# Reshaping a nanobody against a hemerythrin-like protein

The surface this nanobody covered was mostly helical. One stretch of the target supplied T17, F18, G20, F21, A24, Q25, A28, T29 and L32. Another part ran from R40 through the loop residues G41 and M42 to a helix bearing T46, E50, D53 and Q57. The target was a hemerythrin-like domain-containing protein from the fungal family Dacrymycetaceae, possibly just one domain of it.

Target sequence: MNMSDSRWARVSDKLATFHGFLAAQLDATYDLADGTFQRRGMSLQTFISEVADFKRQLETHINTEARHIYPMLAQRMPAFTPGQRLSGAHGVVRRGVDGIESIIAKTTANPASYNGGELRQCIDSFRSTLYALFADELRELHPANMQRYWSLNEVIALPV

Starting nanobody: QVQLQESGGGLVQAGGSLRLSCAASGRTDDTKTMGWFRQAPGKEREFVAAIVLAIGYTKYVDSVKGRFTISRDNSKNTVYLEMNSLKPEDTAVYYCGAKNTYTVTYLLPEDIDYWGQGTQVTVSS

Co-folded model of the target and the binder:
Amino acid sequence: MNMSDSRWARVSDKLATFHGFLAAQLDATYDLADGTFQRRGMSLQTFISEVADFKRQLETHINTEARHIYPMLAQRMPAFTPGQRLSGAHGVVRRGVDGIESIIAKTTANPASYNGGELRQCIDSFRSTLYALFADELRELHPANMQRYWSLNEVIALPV
Amino acid sequence: QVQLQESGGGLVQAGGSLRLSCAASGRTDDTKTMGWFRQAPGKEREFVAAIVLAIGYTKYVDSVKGRFTISRDNSKNTVYLEMNSLKPEDTAVYYCGAKNTYTVTYLLPEDIDYWGQGTQVTVSS
Repeated sequence: MNMSDSRWARVSDKLATFHGFLAAQLDATYDLADGTFQRRGMSLQTFISEVADFKRQLETHINTEARHIYPMLAQRMPAFTPGQRLSGAHGVVRRGVDGIESIIAKTTANPASYNGGELRQCIDSFRSTLYALFADELRELHPANMQRYWSLNEVIALPV
Repeated sequence: QVQLQESGGGLVQAGGSLRLSCAASGRTDDTKTMGWFRQAPGKEREFVAAIVLAIGYTKYVDSVKGRFTISRDNSKNTVYLEMNSLKPEDTAVYYCGAKNTYTVTYLLPEDIDYWGQGTQVTVSS
């Protein structure tokens, strides 16, 4: 059994797991936003709490990438350097995070102001960029590409 | 194709503690999230806690926060529910559930792909 083949995917597998988690939360938030949350037995307060949790998870992920993961990978991999397409996508997503934050604050202050169309429109402003970013990251981190820049021992040791 | 086996239920006095276990077997590669639900007689099965197996992210229903802790041991395909400061209101059959998605946002019984048989927890006053 050749253990080295599966370990080349260590970084991409880890990111793919976080991508799947974030996508699931985003999709659930989007689907529930139109008032469907009430049909499933959620109060508006409970739903907004879940939106806030999604916002925090997405924000934390983007910040971790920008502050730690990208700088580490950029030591060898040009795609992760500032000014490249991957880094630019973070800006679009961050503006979406800010928009969600504003909707949470407005709804918390005045629950009658909740507008599911507004929330969905905010998610639509960054959703395709986020999913394209996810795909682009996994393409750059594909085992065949990692082998061009790293040794297996280095991939195993990367702090992701 | 996934089988779930709960254990650890029983009778305990109020204020006491129990630890439930749920071992998963079969084709567990697709399982992303596991958790616990409970059902008192005459009531609907309700969400208690869930964990995303690969990353350890947890969610709890508000009524158990601070008292219950969900955890996992991926090497044993097992999740645990440590229940402390038990109250008579916690009396129920506790069911382990597993699902093939990462979602932990407000789980309902219909979101669960596989169920265990349940284990009784009875908290006497």

Residues are numbered sequentially along each chain, without an antibody numbering scheme. Every structure here was predicted, and every outcome was inferred from those predictions rather than measured.

At the start, the binder's CDR2 loop set V52, I55 and Y57 against target F21, while K59 formed a salt bridge with target E50. In CDR3, Y102 also lay against F21, T105 against E50, and Y106 against G41 and M42. Binder L108 and D111 met target R40, the latter through a salt bridge. A script chose the replacements, making each mutant from the best design so far, which was also its point of comparison.

Mutant 1. Changing A to M at position 54 and Y to N at position 57, both in CDR2, made predicted affinity fall sharply. The model could no longer place the binder with confidence. Binder A54 had only grazed target T17, whereas Y57 had rested on F21 and Q57 and hydrogen-bonded to D53. Asparagine offers much less packing surface and methionine needs more room than alanine, so either could have been responsible.

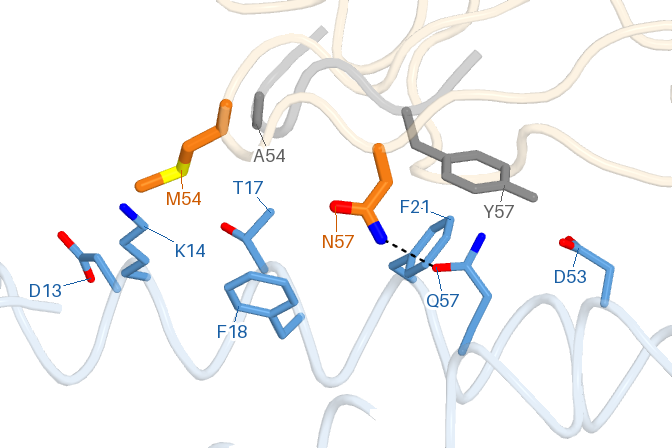
Y to N at position 57 and A to M at position 54 near target T17, F21, D53 and Q57, with old side chains gray, new ones orange and target residues blue. These views use one predicted model apiece and draw its polar contacts as dashes; the text counts only contacts that most of the models share.

Mutant 2. With V to E at position 52 in CDR2, predicted affinity fell a long way. The glutamate still touched target F21, as the valine had, but binder Y102 lost its contact with T17. A carboxylate is costly to pull away from water, and a phenylalanine ring probably offered it little in return.

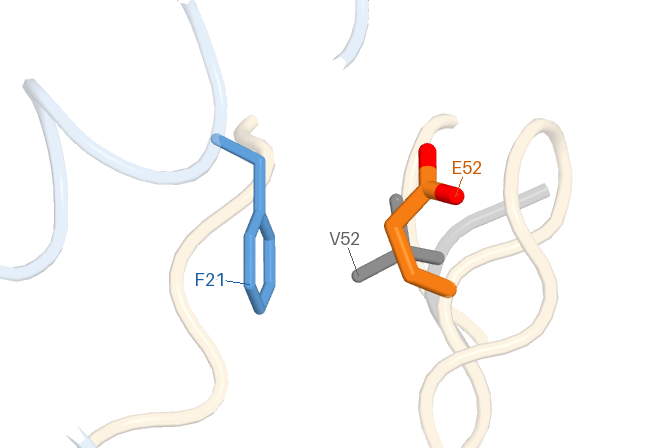
V to E at position 52, beside target F21.

Mutant 3. Two CDR3 replacements, T to S at position 101 and V to I at position 104, raised predicted affinity. Position 101 had no lasting contact with the target in either form, and position 104 only brushed F21 before and after. Binder Y57 even lost its hydrogen bond to target D53, so the contacts did not explain the gain. Both replacements were carried forward.

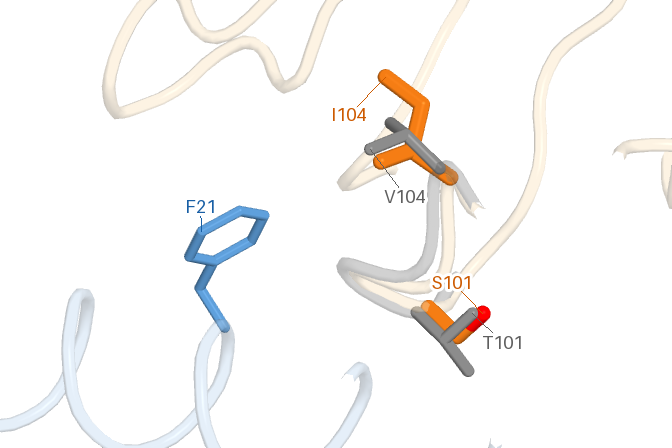
V to I at position 104 and T to S at position 101, with target F21.

Mutant 4. Y to K at position 102 in CDR3 sent predicted affinity steeply down and left no reliable binding pose. The tyrosine had covered target T17, G20 and F21. Glycine leaves a helix surface open for a broad ring to lie on, and a flexible, charged lysine was probably a poor match for this uncharged patch.

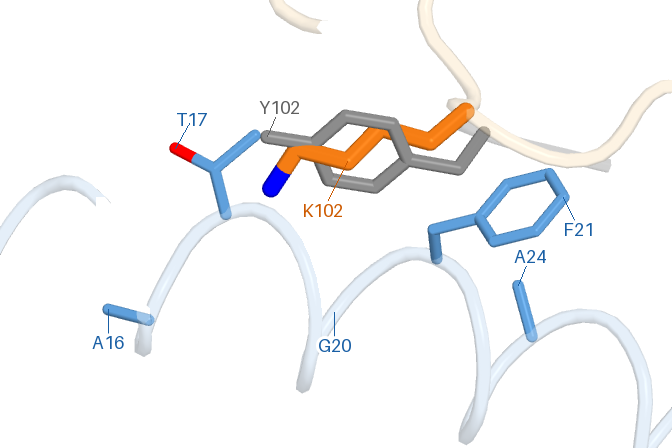
Y to K at position 102, near target T17, G20 and F21.

Mutant 5. Predicted affinity rose with Y to H at position 106 in CDR3. The tyrosine had hydrogen-bonded to the backbone of target R40 and G41 and packed against R40 and M42. Histidine gave up the bond to G41, kept the rest, and added a hydrogen bond from its own backbone to R40. The smaller ring may have let the two chains settle together more snugly. This mutant became the best design so far.

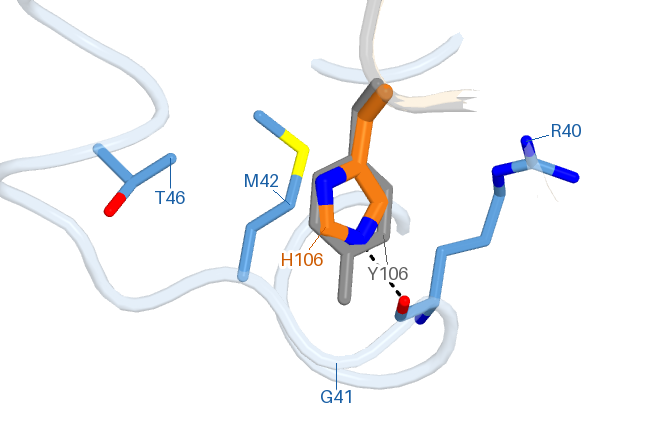
Y to H at position 106, beside target R40, G41 and M42.

Mutant 6. I to V at position 55 in CDR2, together with I to L at position 104 in CDR3, caused a large fall in predicted affinity. No dependable pose remained. Binder I55 had packed against target F18 and F21, and I104 had lightly touched F21 and Q25. Both changes look conservative, but valine shortens the reach toward the aromatic rings and leucine moves the side chain's branch away from the backbone. Their effects could not be separated.

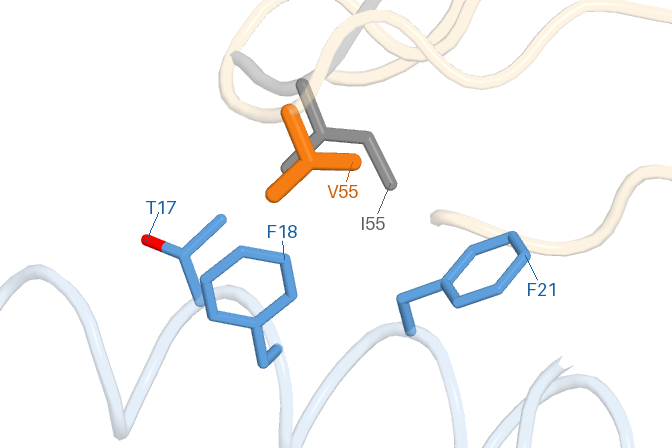
I to V at position 55, near target T17, F18 and F21.

Mutant 7. When CDR3 took I to P at position 104 and D to F at position 111, predicted affinity fell heavily. Again the model found no convincing way to dock the binder. Phenylalanine could not continue the salt bridge from binder D111 to target R40, and proline restricted the backbone where I104 had skimmed F21 and Q25. Either might have unsettled the loop.

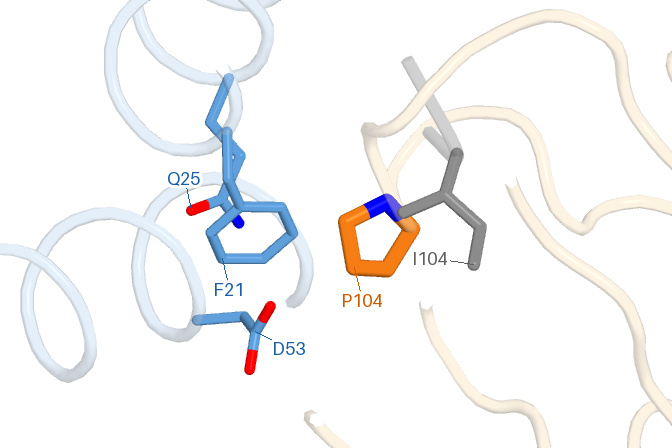
I to P at position 104, with target F21, Q25 and D53.

Mutant 8. T to V at position 33 in CDR1 and T to I at position 105 in CDR3 brought a rise in predicted affinity. Position 33 made no persistent target contact either way. At 105, isoleucine gave up the threonine's hydrogen bond to target Q25, stayed against E50 and reached M42, a natural partner for a nonpolar side chain. Binder Y102 and H106 gained backbone hydrogen bonds to Q25 and E50 respectively, while K59 lost a salt bridge it had been making with D53. A better-seated CDR3 was a plausible cause, though V33 could have helped indirectly. Both replacements were kept in the best design so far.

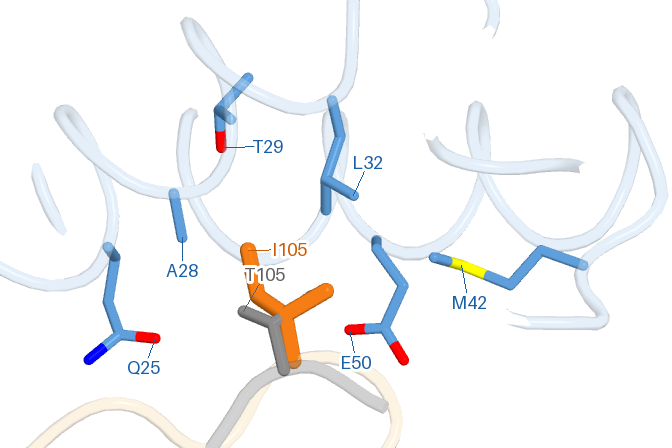
T to I at position 105, among target Q25, L32, M42 and E50.

Mutant 9. Pairing Y to I at position 102 with I to T at position 104 lowered predicted affinity. Isoleucine at 102 kept target F21 but lost T17, G20 and the backbone hydrogen bond to Q25. At 104, the isoleucine had by now been packing on F21 and bonding to Q25 through its backbone. Threonine kept that bond and added another from its side chain, but left F21. Binder H106 also lost its bond to the R40 backbone. New contacts elsewhere, including a restored bond from binder Y57 to target D53, apparently did not make up for these losses.

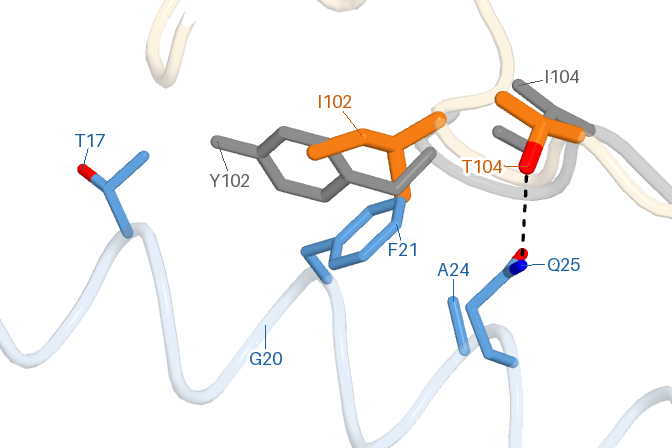
Y to I at position 102 and I to T at position 104, near target T17, G20, F21 and Q25.

Mutant 10. Predicted affinity held about level after Y to L at position 57 and Y to V at position 102. Leucine packed against target F21 and Q57 just as the tyrosine had. Valine retained only F21, while binder T103 picked up A24 and I105 picked up Q25. Neither aromatic ring seemed indispensable with these nonpolar substitutes, although one replacement might have offset the other. The pair was not carried forward.

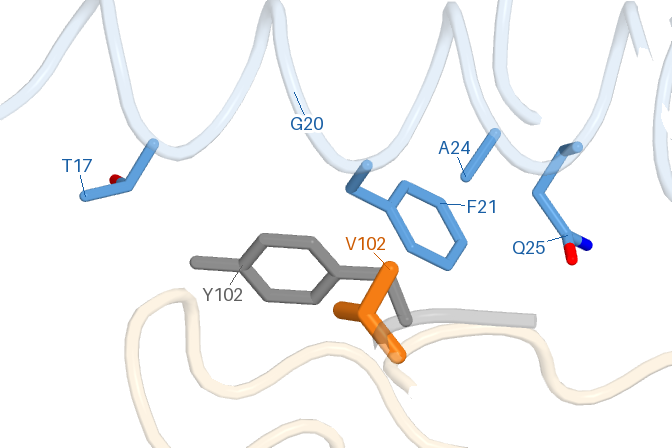
Y to V at position 102, near target T17, G20, F21, A24 and Q25.

Mutant 11. T to G at position 103 and H to Y at position 106 produced a steep fall in predicted affinity. Position 103 had only glancing contacts before and after, around target A24 and Q25. Tyrosine at 106 kept its backbone bonds to R40 and E50 and packed more widely, but lacked the histidine side chain's bond to the R40 backbone. Binder Y102 and I104 both lost their backbone bonds to Q25, and I105 came off E50. Glycine may have loosened the loop, with the larger ring possibly adding to the disturbance.

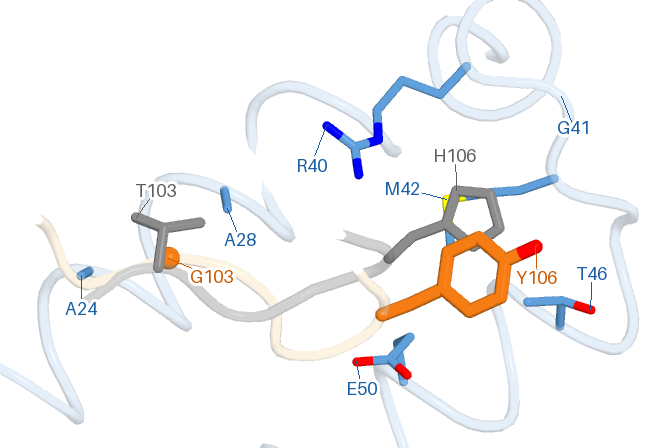
H to Y at position 106 and T to G at position 103, with target A24, R40, M42, T46 and E50.

Mutant 12. With I to K at position 55 and I to W at position 104, predicted affinity ended up far lower. Lysine still touched target T17 and F18 but lost the isoleucine's contact with F21. Tryptophan stayed on F21 without the backbone bond to Q25. A charge beside the aromatic patch and a bulky ring within CDR3 were both plausible liabilities.

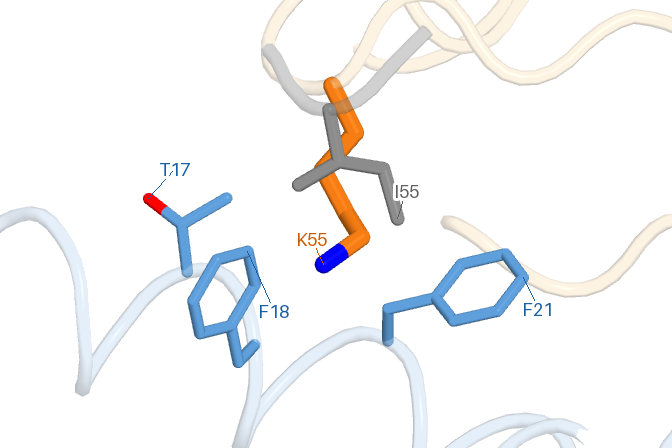
I to K at position 55, near target T17, F18 and F21.

Mutant 13. A large fall in predicted affinity followed Y to D at position 102 and I to Y at position 104. Aspartate touched only target F21, giving up T17 and G20. The new tyrosine packed against F21 and Q25, but both positions lost their backbone bonds to Q25. Valine at 102 had made equally sparse contact in mutant 10, which pointed to the aspartate's charge, the bulk at 104, or both.

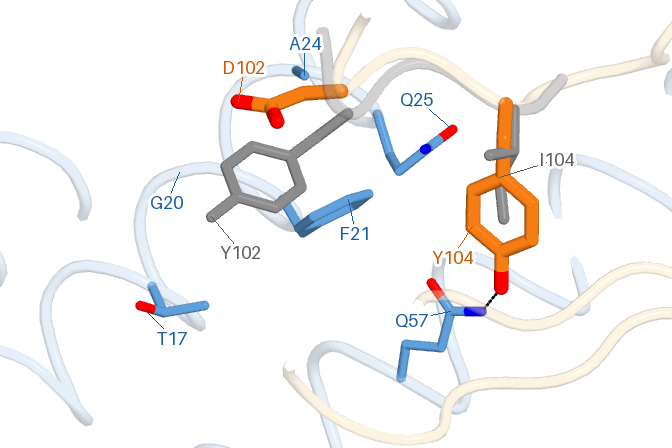
Y to D at position 102 and I to Y at position 104, near target T17, G20, F21 and Q25.

Mutant 14. V to I at position 33 and I to P at position 104 cut predicted affinity severely. Position 33 still had no stable contact with the target. Position 104 left target F21 and Q25 for R40, and binder I105 reached F47, indicating a shifted pose. Binder Y102 lost its bond to Q25, and H106 its bond to the R40 backbone. Proline, which bends the chain and has no backbone NH, was the likelier cause, though it was never tested alone.

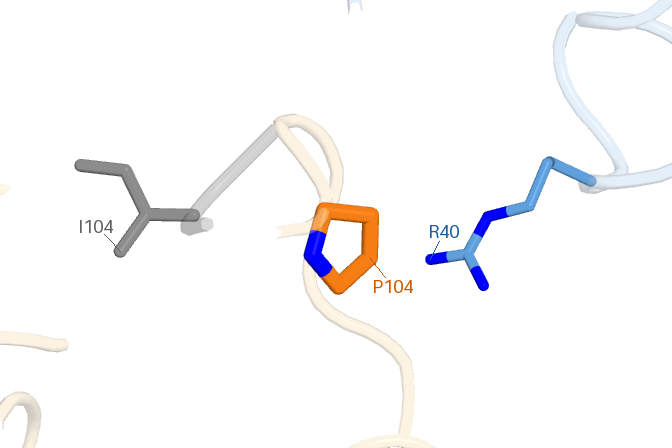
I to P at position 104 with target R40, the old binder laid onto the new pose.

Mutant 15. Predicted affinity dropped greatly with I to G at position 104 and H to Y at position 106. Glycine lost the packing on target F21 and the bond to Q25, merely skimming Q25 and A28. Tyrosine left R40, M42 and E50 altogether and lay loosely near F21 and Q25. The loop had moved, perhaps because glycine removed both a nonpolar contact and a restraint on the backbone.

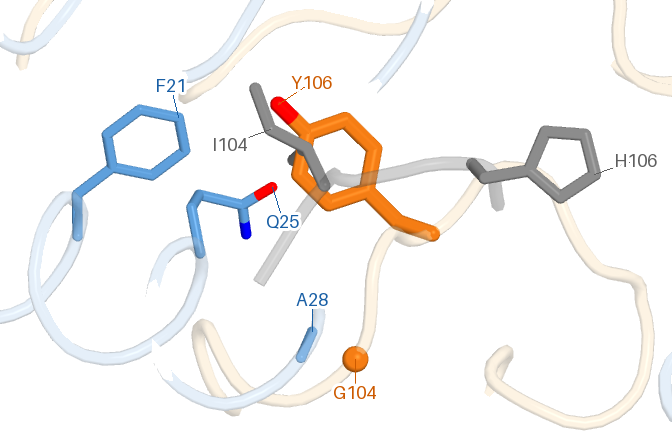
H to Y at position 106 and I to G at position 104 with target F21, Q25 and A28, the old binder laid onto the new pose.

Mutant 16. Combining I to V at position 104 with H to Y at position 106 left predicted affinity essentially unchanged. Valine lost the packing on target F21 but preserved the backbone bond to Q25. Tyrosine kept its backbone bond to R40, lost the one to E50, bonded to the G41 backbone and packed against G41, M42 and T46. Binder E110 also gained a salt bridge with R40. Tyrosine could evidently be accommodated, which cast more suspicion on the glycines in mutants 11 and 15. The best design so far stayed as it was.

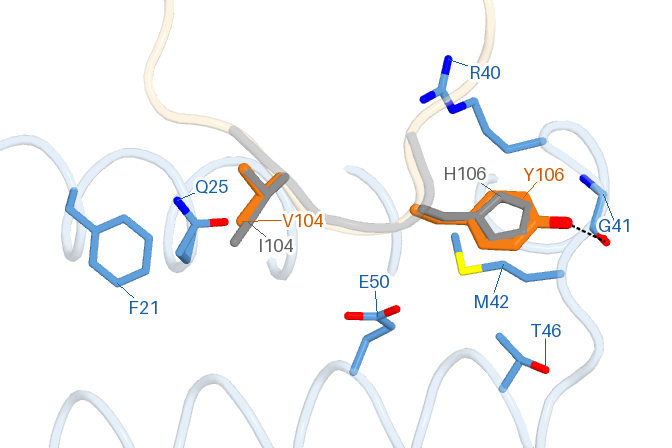
H to Y at position 106 and I to V at position 104, with target F21, Q25, R40, G41, M42 and T46.

Mutant 17. Y to G at position 102 and I to A at position 105 drove predicted affinity far down. Glycine kept the backbone bond to target Q25 but lost all packing on T17, G20 and F21. Alanine still touched E50 but no longer reached M42, and binder I104 lost its bond to Q25. Stripping nonpolar surface from two places probably cost more than a regained salt bridge between binder K59 and target D53 could repay.

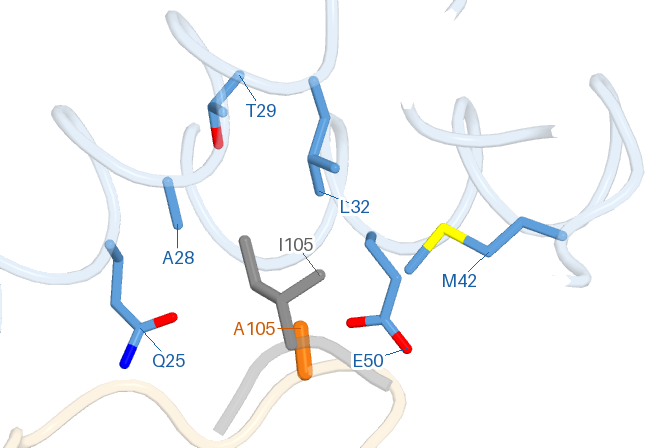
I to A at position 105, among target Q25, L32, M42 and E50.

Mutant 18. After Y to S at position 102 and I to S at position 104, predicted affinity fell drastically. The model gave no trustworthy pose. Both original residues had packed against target F21 and bonded to Q25 through their backbones, and small polar serines were probably unable to cover the ring or hold the loop in place.

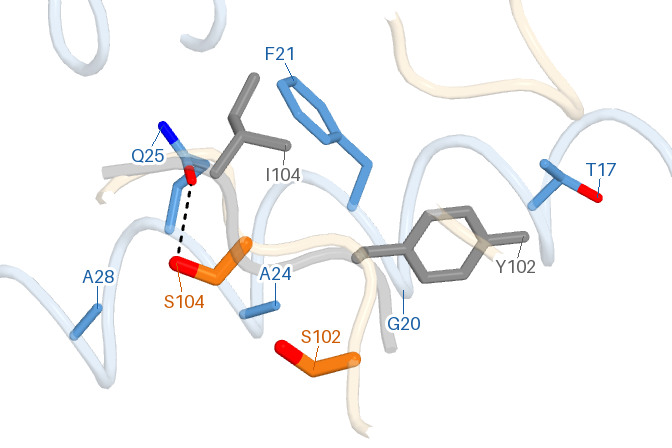
Y to S at position 102 and I to S at position 104, near target T17, G20, F21 and Q25.

The best design overall was mutant 8, with a confidently modelled interface and a predicted affinity far above that of the starting nanobody. It carried T to V at position 33, T to S at position 101, V to I at position 104, T to I at position 105 and Y to H at position 106.

Final nanobody: QVQLQESGGGLVQAGGSLRLSCAASGRTDDTKVMGWFRQAPGKEREFVAAIVLAIGYTKYVDSVKGRFTISRDNSKNTVYLEMNSLKPEDTAVYYCGAKNSYTIIHLLPEDIDYWGQGTQVTVSS

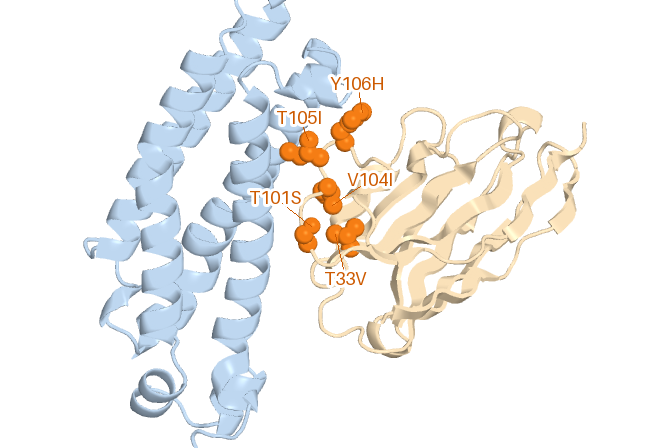
The whole final complex, with the target pale blue, the binder pale orange and the side chains that differ from the start as orange spheres.

Above all, the predictions favored a nonpolar cover for target F21, supplied by binder V52, I55, Y57, Y102 and I104. Leucine at 57 and valine at 102 were tolerated together. Every mutant with a charge at 52, 55 or 102 fell far in predicted affinity, as did those with glycine or serine at 102.

They also favored a CDR3 shaped to hydrogen-bond through its backbone to target Q25, R40 and E50. Position 104 did best with isoleucine or valine, both nonpolar and branched close to the backbone. Mutants with glycine at 103, or with proline, glycine, serine, leucine or an aromatic ring at 104, fared badly, though each carried a second replacement.

Around target M42, the modelled interface preferred isoleucine at binder position 105 and histidine at 106, with tyrosine workable at 106 alongside V104. Binder L108 and D111 held target R40, and K59 paired with E50, although these roles were never tested singly. Bonds to target D53 came and went without bringing a gain. What the predictions favored was keeping F21 covered and CDR3 seated, and avoiding the charge, bulk or flexibility that disturbed either.